A binder to this site on the DUF4262 domain-containing protein from Arthrobacter has to satisfy two kinds of surface. An exposed strand edge offers backbone hydrogen bonds, while the neighboring helices mix small nonpolar patches with polar and charged side chains that are costly to bury. All structures and outcomes here are computed, and none has been checked by experiment.

Target sequence: MVEKTKLTIARYGWQLTMVEGGLFGPGFGYTAGLTERRHPELLVTGRDTQQTAGILHELVGIVLGRGHVLTAGMELPLHTREVYLAPLADPAPVLALAARIYRHRLRALQAVWVDDDGLLPWEQQVSDARAQPLYGAPPGPEP

Starting minibinder: MRFAEFASSGASTEREREELLELLKRLAENTTFVRRDDDGDDGEGETIISEEDFIALFADLLN

In silico complex, binder last:
Amino acid sequence: MVEKTKLTIARYGWQLTMVEGGLFGPGFGYTAGLTERRHPELLVTGRDTQQTAGILHELVGIVLGRGHVLTAGMELPLHTREVYLAPLADPAPVLALAARIYRHRLRALQAVWVDDDGLLPWEQQVSDARAQPLYGAPPGPEP
Amino acid sequence: MRFAEFASSGASTEREREELLELLKRLAENTTFVRRDDDGDDGEGETIISEEDFIALFADLLN
């Protein structure tokens, strides 16, 4: 699997890694390969394969296609949804396959999507943490 | 960027459906599905999915 992933990255510039969901919800997806460009990998949780691919493919197009650098704290109005880029303090347990390849080089941002009302999870009056599991840090309090 | 447009609004013409199908075939080649096992061993955790079954995950966009 690691060797297959390395070949995929070499051929396509990146891999979409979909972690299968359990009986109670959808899985999640993340990128492998952006570290080759000294860029954090990207993570989406709480959406199905179609929706995850939409978000990650658009973000990858910005990074690999346009050569832009995405950083923690950015808000991006994607075609599918607005996302906030939340940094992961400990990406290896979540992005396990990418961690086997990149080890200590691995960094990651979670693309945290807005709900149907345009709200991020920490802006919702009543939130369900299971709807979008957060591994990235939300923004700190305003001074 | 063309895939992001389809992901947002779907493909509504025969030409658009053919274009999206070609994009999905390429995406299938760079997508890996991983089982989330309690064992923590990645080496045996891959789920092999056919191109046809992968494309079916996007059926809402093709109709």
């Amino acid at each position: 699997m690691v060797e297959k992933t390395k070949l995929t990255i070499a051929r396509y510039g990146w891999q979409l890694t979909m972690v299968e969901g359990g009986l109670f919800g959808p899985g999640f997806g993340y990128t492998a390969g952006l570290t080759e460009r000294r860029h954090p990998e990207l993570l989406v949780t709480g959406r199905d394969t179609q929706q995850t691919a939409g978000i990650l493919h658009e973000l990858v197009g910005i990074v690999l296609g346009r050569g832009h650098v995405l950083t923690a704290g950015m808000e991006l109005p994607l075609h599918t949804r607005e996302v906030y880029l939340a940094p992961l303090a400990d990406p290896a347990p979540v992005l396990a396959l990418a961690a086997r390849i990149y080890r200590h080089r691995l960094r990651a941002l979670q693309a945290v999507w807005v709900d149907d009302d345009g709200l991020l999870p920490w802006e919702q009056q009543v939130s369900d943490a299971r709807a979008q599991p957060l591994y990235g840090a939300p923004p700190g309090p305003e001074p | 960027m063309r895939f992001a447009e389809f992901a947002s609004s779907g493909a509504s013409t025969e030409r658009e459906r053919e274009e999206l199908l070609e994009l999905l075939k390429r995406l299938a080649e760079n997508t890996t599905f991983v089982r989330r096992d309690d064992d923590g061993d990645d080496g045996e955790g891959e789920t092999i999915i056919s191109e046809e079954d992968f494309i079916a995950l996007f059926a809402d966009l093709l109709n």

At the start, the binder's first strand pairs with target Leu16, Met18 and Glu20, and its first and third helices lie against the target helix bearing Gln50, Ala53 and His57. Mutations always refer to the binder and are made on the current lead, initially the starting design.

## Trial 1: S8H/T32A/R36Q/L61Q

With S8H/T32A/R36Q/L61Q, predicted affinity falls sharply. In the lead, binder Ser8 hydrogen-bonds to the backbone of target His79, Thr32 to target Gln15, and Leu61 rests against target Gln50, while Arg36 is peripheral. The variant cannot be placed reliably, so no single mutation can be blamed.

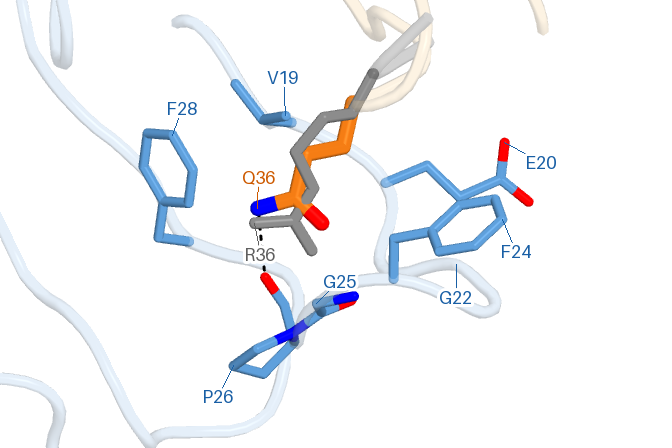
R36Q near target Val19, Glu20 and Phe28, with the old side chain gray, the new one orange and target residues blue. The close-ups each come from a single predicted structure, whose polar contacts are dashed; the text follows the consensus of the predictions, so the two can differ.

## Trial 2: M1V/E5K/T31Q/V34Y

M1V/E5K/T31Q/V34Y is predicted to bind much worse, and its position on the target is uncertain. The original binder residues touch target Glu58, His79, Leu16 and Met1, respectively. Changing two side chains on the pairing strand may disturb its fit, but the charge reversal at binder position 5 could also matter.

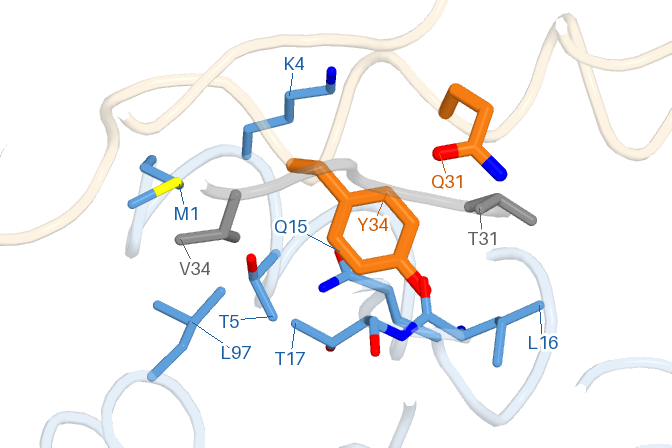
V34Y and T31Q, laid onto the earlier pose, near target Met1, Leu16 and Thr17.

## Trial 3: R35I/R36F

R35I/R36F is computed to be strongly unfavorable. Binder Ile35 and Phe36 lean on target Glu20 and Val19, which the arginines only graze. Elsewhere, binder Asn30 loses its hydrogen bond to the backbone of target Trp14, and binder Phe33 leaves target Thr49. Removing two positive charges near a glutamate may cost more than the new packing returns.

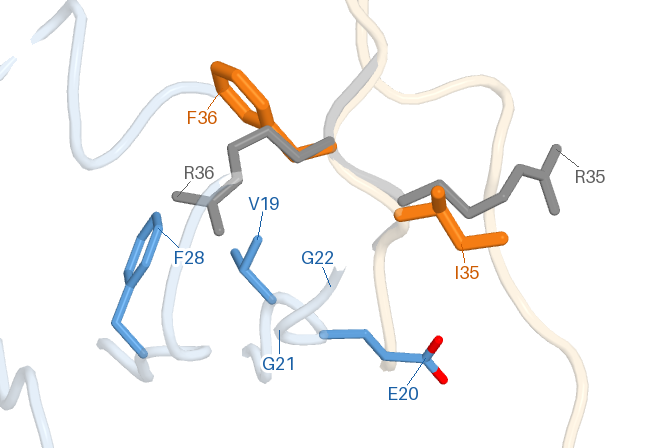
R36F and R35I near target Val19, Glu20 and Phe28.

## Trial 4: T47I

T47I is predicted to be neutral and is not kept. Binder Ile47 still touches target Glu20 but cannot make the threonine's hydrogen bond, which suggests that this bond is worth little.

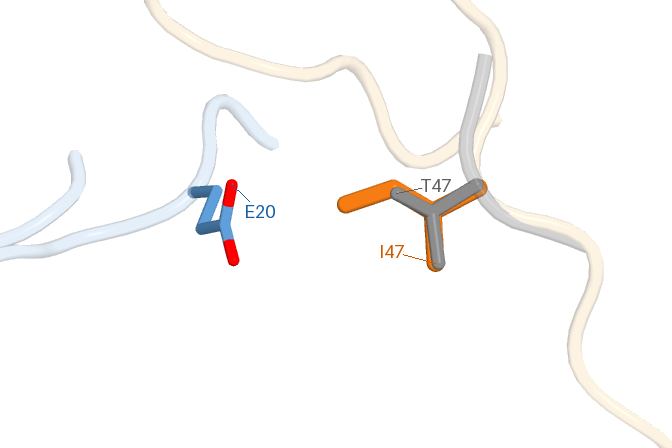
T47I beside target Glu20.

## Trial 5: T32Y/F33L

T32Y/F33L comes out far behind in the prediction. Binder Tyr32 keeps the backbone pairing and reaches target Leu97, but gives up contact with target Met1 and the hydrogen bond to Gln15. Binder Leu33 stays on target Met18 and trades Thr49 for Glu20. An oversized ring at 32, a missing ring at 33, or both could be responsible.

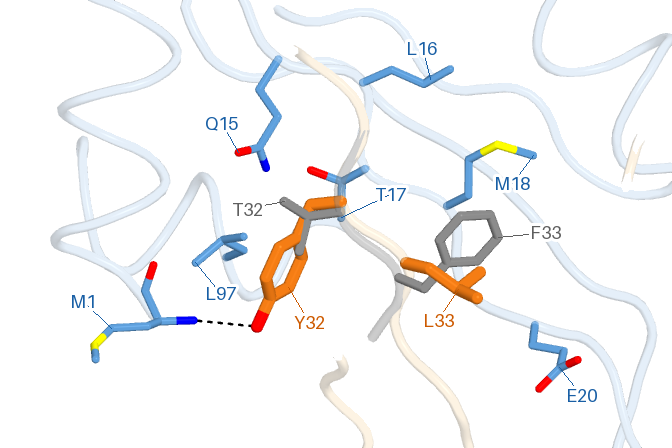
T32Y and F33L near target Gln15, Met18 and Leu97.

## Trial 6: T32I

Predicted affinity rises with T32I, which gives a new lead. Binder Ile32 preserves the backbone bonds to target Leu16 and Met18, keeps touching Met1 and Gln15, and adds Thr17. Like threonine, isoleucine is β-branched and suits a strand, and its extra nonpolar surface apparently outweighs the lost hydrogen bond to target Gln15.

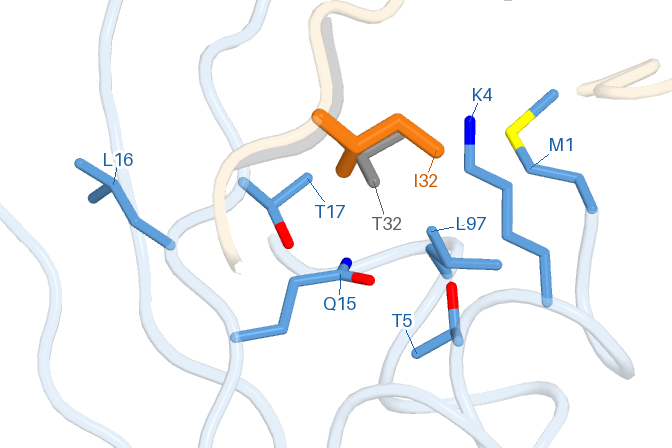
T32I among target Met1, Gln15 and Thr17.

## Trial 7: M1S/F33H

M1S/F33H is predicted to be highly deleterious, and no dependable binding mode emerges. In the lead, binder Met1 lies against target Glu58 and binder Phe33 against target Met18. Histidine is probably a poorer partner for methionine than a phenyl ring is, though the two mutations cannot be separated.

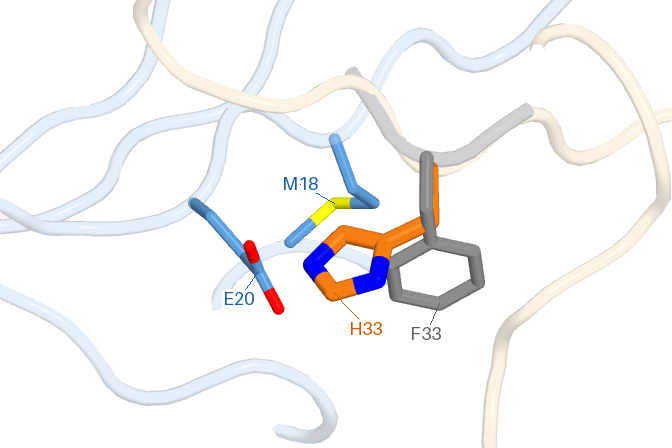
F33H near target Met18 and Glu20.

## Trial 8: V34L

V34L is predicted to bind worse and is set aside. Binder Leu34 keeps the strand pairing and extends beyond target Met1 to Thr17, Val19 and Leu97. Meanwhile, binder Ala4 leaves target His79 and binder Thr47 loses its hydrogen bond to target Glu20. The fuller local packing would suggest a gain, so the contacts do not readily explain this result.

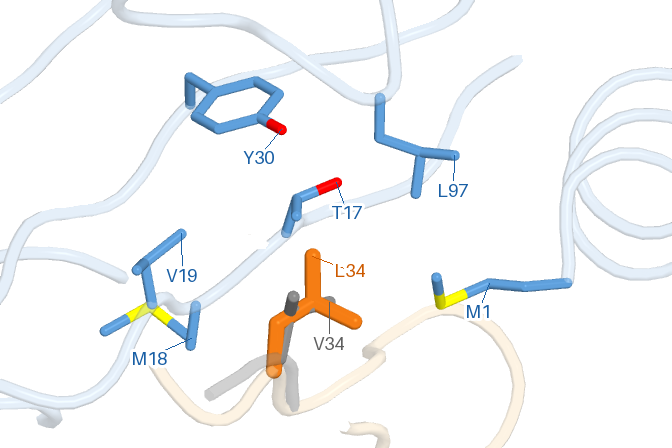
V34L near target Met1, Thr17, Val19 and Leu97.

## Trial 9: A7V/N30Q

A7V/N30Q comes out ahead in the prediction, and both mutations are carried forward. Binder Ala7 offers a backbone hydrogen bond to target Gln51, whereas Val7 nestles against Gln51, Gly54 and Thr80. Binder Gln30 repeats the asparagine's contacts with target Tyr12, Trp14 and Leu16. Valine covering the space beside a glycine is a plausible cause, but it is not isolated, and binder Asp42 also gains a hydrogen bond to target Tyr30.

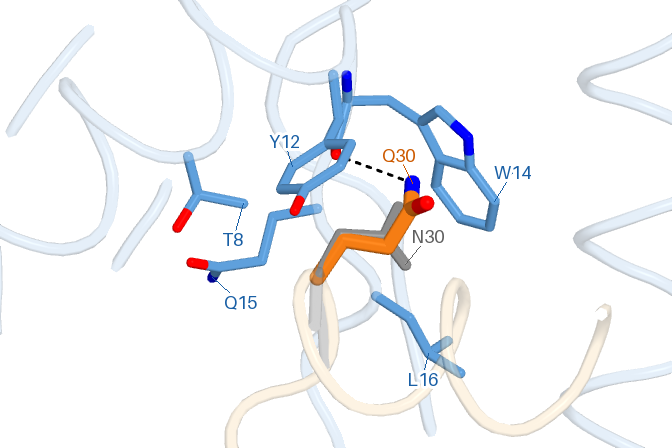
N30Q near target Tyr12, Trp14 and Leu16.

## Trial 10: S8T/G45S

S8T/G45S leaves predicted affinity about level, so the lead stands. Binder Thr8 retains a hydroxyl and the hydrogen bond to the backbone of target His79, and Ser45, like the glycine, only skims target Met1. Binder Asp42 loses its contacts with target Val19, Tyr30 and Ala96 at no evident cost.

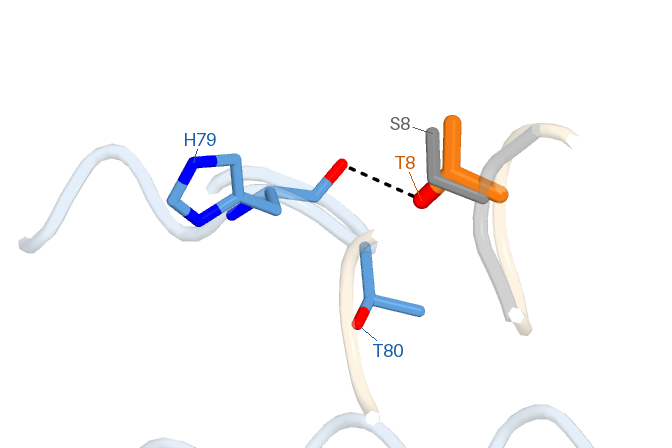
S8T beside target His79 and Thr80.

## Trial 11: E44Y

The prediction for E44Y is essentially unchanged, and the mutation is not adopted. Neither glutamate nor tyrosine at binder position 44 makes lasting contact with the target. The same Asp42 contacts disappear again, which suggests that they are dispensable.

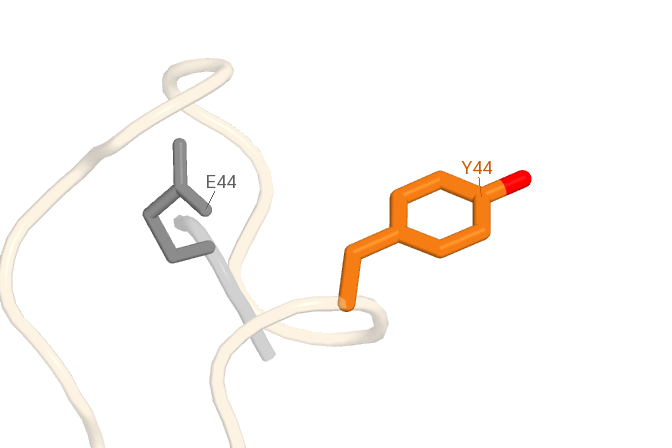
E44Y, with the old binder laid onto the new pose and no target residue close enough to draw.

## Trial 12: A4G/V34L/E44Y/G45S

A4G/V34L/E44Y/G45S is computed to be favorable, and all four mutations enter the current lead. Binder Gly4 gives up the alanine's packing against target Glu58, and Leu34 adds target Thr17 and Leu97 to the valine's contacts. Binder Tyr44 and Ser45 only brush the target. Elsewhere, binder Val7 gains target Gln50 and binder Leu27 gains target Leu16.

V34L alone was predicted to be deleterious on an earlier lead, so its effect seems to depend on context. Glycine may let the first helix settle differently, but A4G is not tested alone.

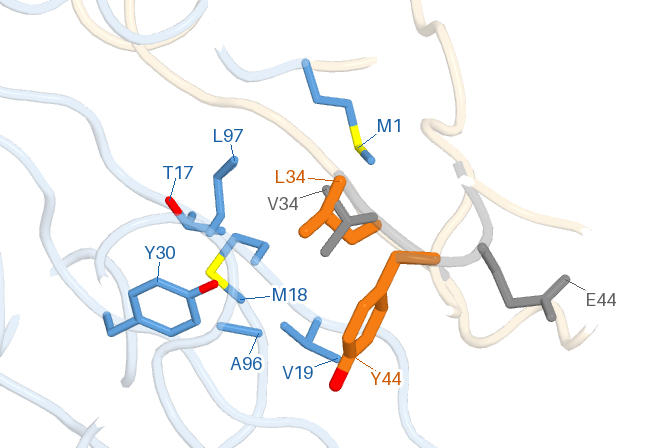
V34L and E44Y near target Met1, Thr17, Val19 and Leu97.

## Trial 13: R35I

R35I is predicted to be neutral, and the arginine stays. Either side chain lies against target Glu20, so a positive charge seems unnecessary at binder position 35. This casts suspicion on R36F, or on the combination, in trial 3, although the lead has since changed.

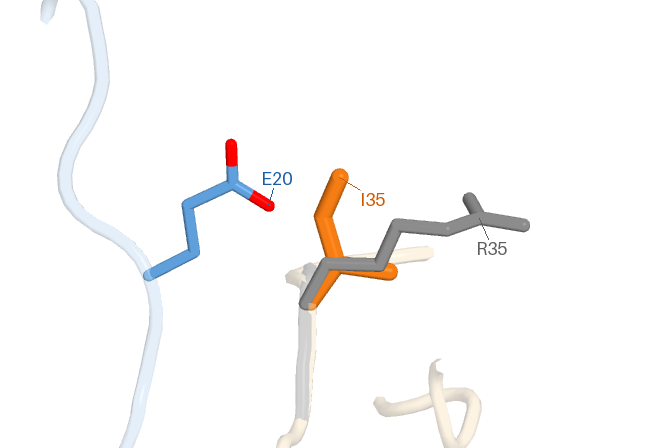
R35I beside target Glu20.

## Trial 14: F3L/G4Y

Predicted affinity falls with F3L/G4Y. Binder Leu3 keeps target Ala53 and His57 but misses Gly54, which the phenylalanine covers. Binder Tyr4 presses against target Glu58 and His79, while binder Glu5 loses His79 and Val7 loses target Gln51 and Thr80. The bulky tyrosine may prop the helix away, or leucine may fill its patch less well.

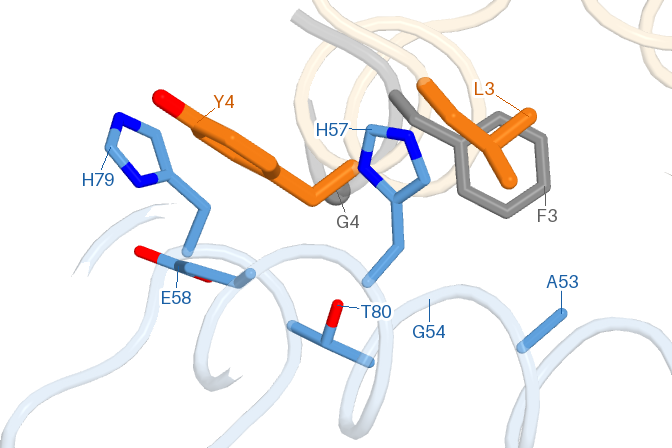
G4Y and F3L near target Ala53, Gly54, His57, Glu58 and His79.

## Trial 15: F3Y

F3Y comes out behind in the prediction. Binder Tyr3 keeps the ring's contacts with target Ala53, Gly54 and His57 and adds a hydrogen bond to the backbone of Gln50. However, binder Val7 loses target Gln50 and Gln51, and Ser8 loses its bond to target His79. Accommodating the hydroxyl probably shifts the helix at its neighbors' expense.

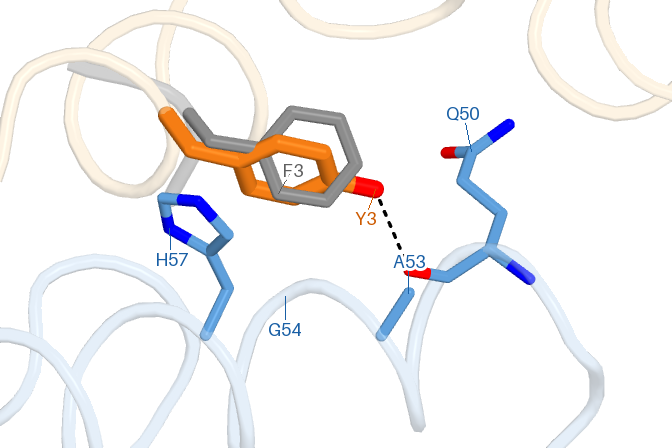
F3Y near target Gln50, Ala53, Gly54 and His57.

## Trial 16: S8W/R35H

S8W/R35H is computed to be unfavorable. Binder Trp8 abandons the serine's hydrogen bond to target His79 and moves onto Ala53, Gly54 and His57, while binder Phe3 loses the first two of these. Binder His35 still touches target Glu20. Since position 35 tolerates isoleucine, competition between the two aromatic rings is the likelier explanation.

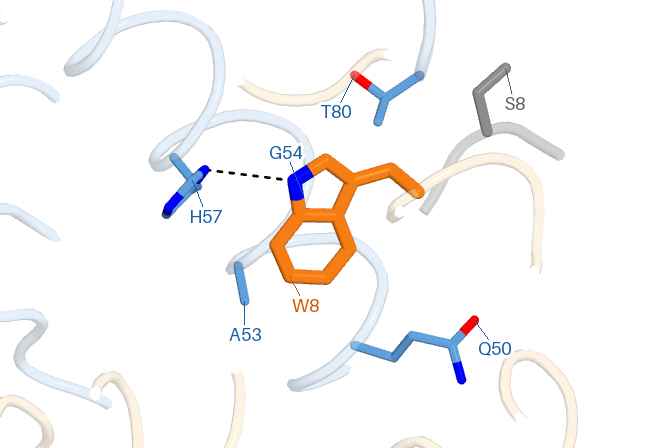
S8W near target Ala53, Gly54 and His57, with the old binder laid onto the new pose.

## Trial 17: V7I/E29P/I32V/D41E

V7I/E29P/I32V/D41E is predicted to bind far worse. The binder shifts, and both Ile7 and Phe3 end up off the target helix. Binder Pro29 lacks the glutamate's hydrogen bond to target Tyr12, Val32 no longer reaches target Thr17 or Leu97, and Glu41 loses the aspartate's salt bridge to target Arg100. The backbone pairing at binder position 32 survives, but the damage is too widespread to assign.

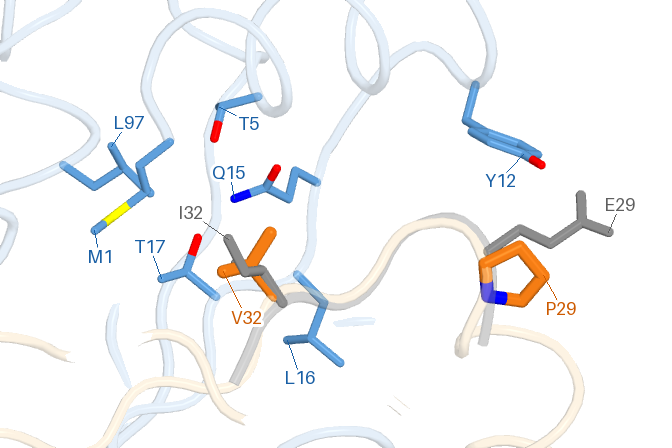
I32V and E29P near target Tyr12, Gln15, Thr17 and Leu97.

## The resulting design

The best design is the lead from trial 12, carrying A4G/A7V/N30Q/T32I/V34L/E44Y/G45S. It is predicted to bind far better than the start, with a confidently modelled interface.

Final sequence: MRFGEFVSSGASTEREREELLELLKRLAEQTIFLRRDDDGDDGYSETIISEEDFIALFADLLN

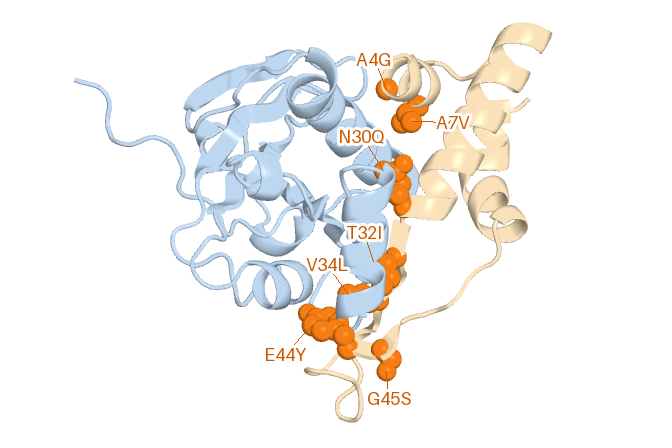
The final complex, with the target pale blue, the binder pale orange and side chains that differ from the start as orange spheres.

## What the target asks of a binder

The predictions favor a binder whose residues 30, 32 and 34 pair through the backbone with target Leu16, Met18 and Glu20, with nonpolar side chains along the strand. Isoleucine at binder position 32 has the clearest support. Phe33 covers target Met18, and both of its replacements fare badly in the prediction, though only in combinations. Leu34 reaches target Val19 and Leu97, but its value depends on context.

Against the target helix around Gly54, the predictions favor binder Phe3 and Val7, a small residue at position 4, and serine or threonine at position 8 to bond with the backbone of target His79. Binder Glu29, Asp41 and Glu46 supply polar partners for target Tyr12, Arg100 and Lys4, although none is tested alone. Binder positions 35, 44 and 47 tolerate the single substitutions tried.

The changes to avoid are a hydroxyl on binder Phe3 and, less certainly, large rings at positions 4, 8, 32, 34 and 36. A new contact is a poor guide to predicted affinity when it displaces the ones around it.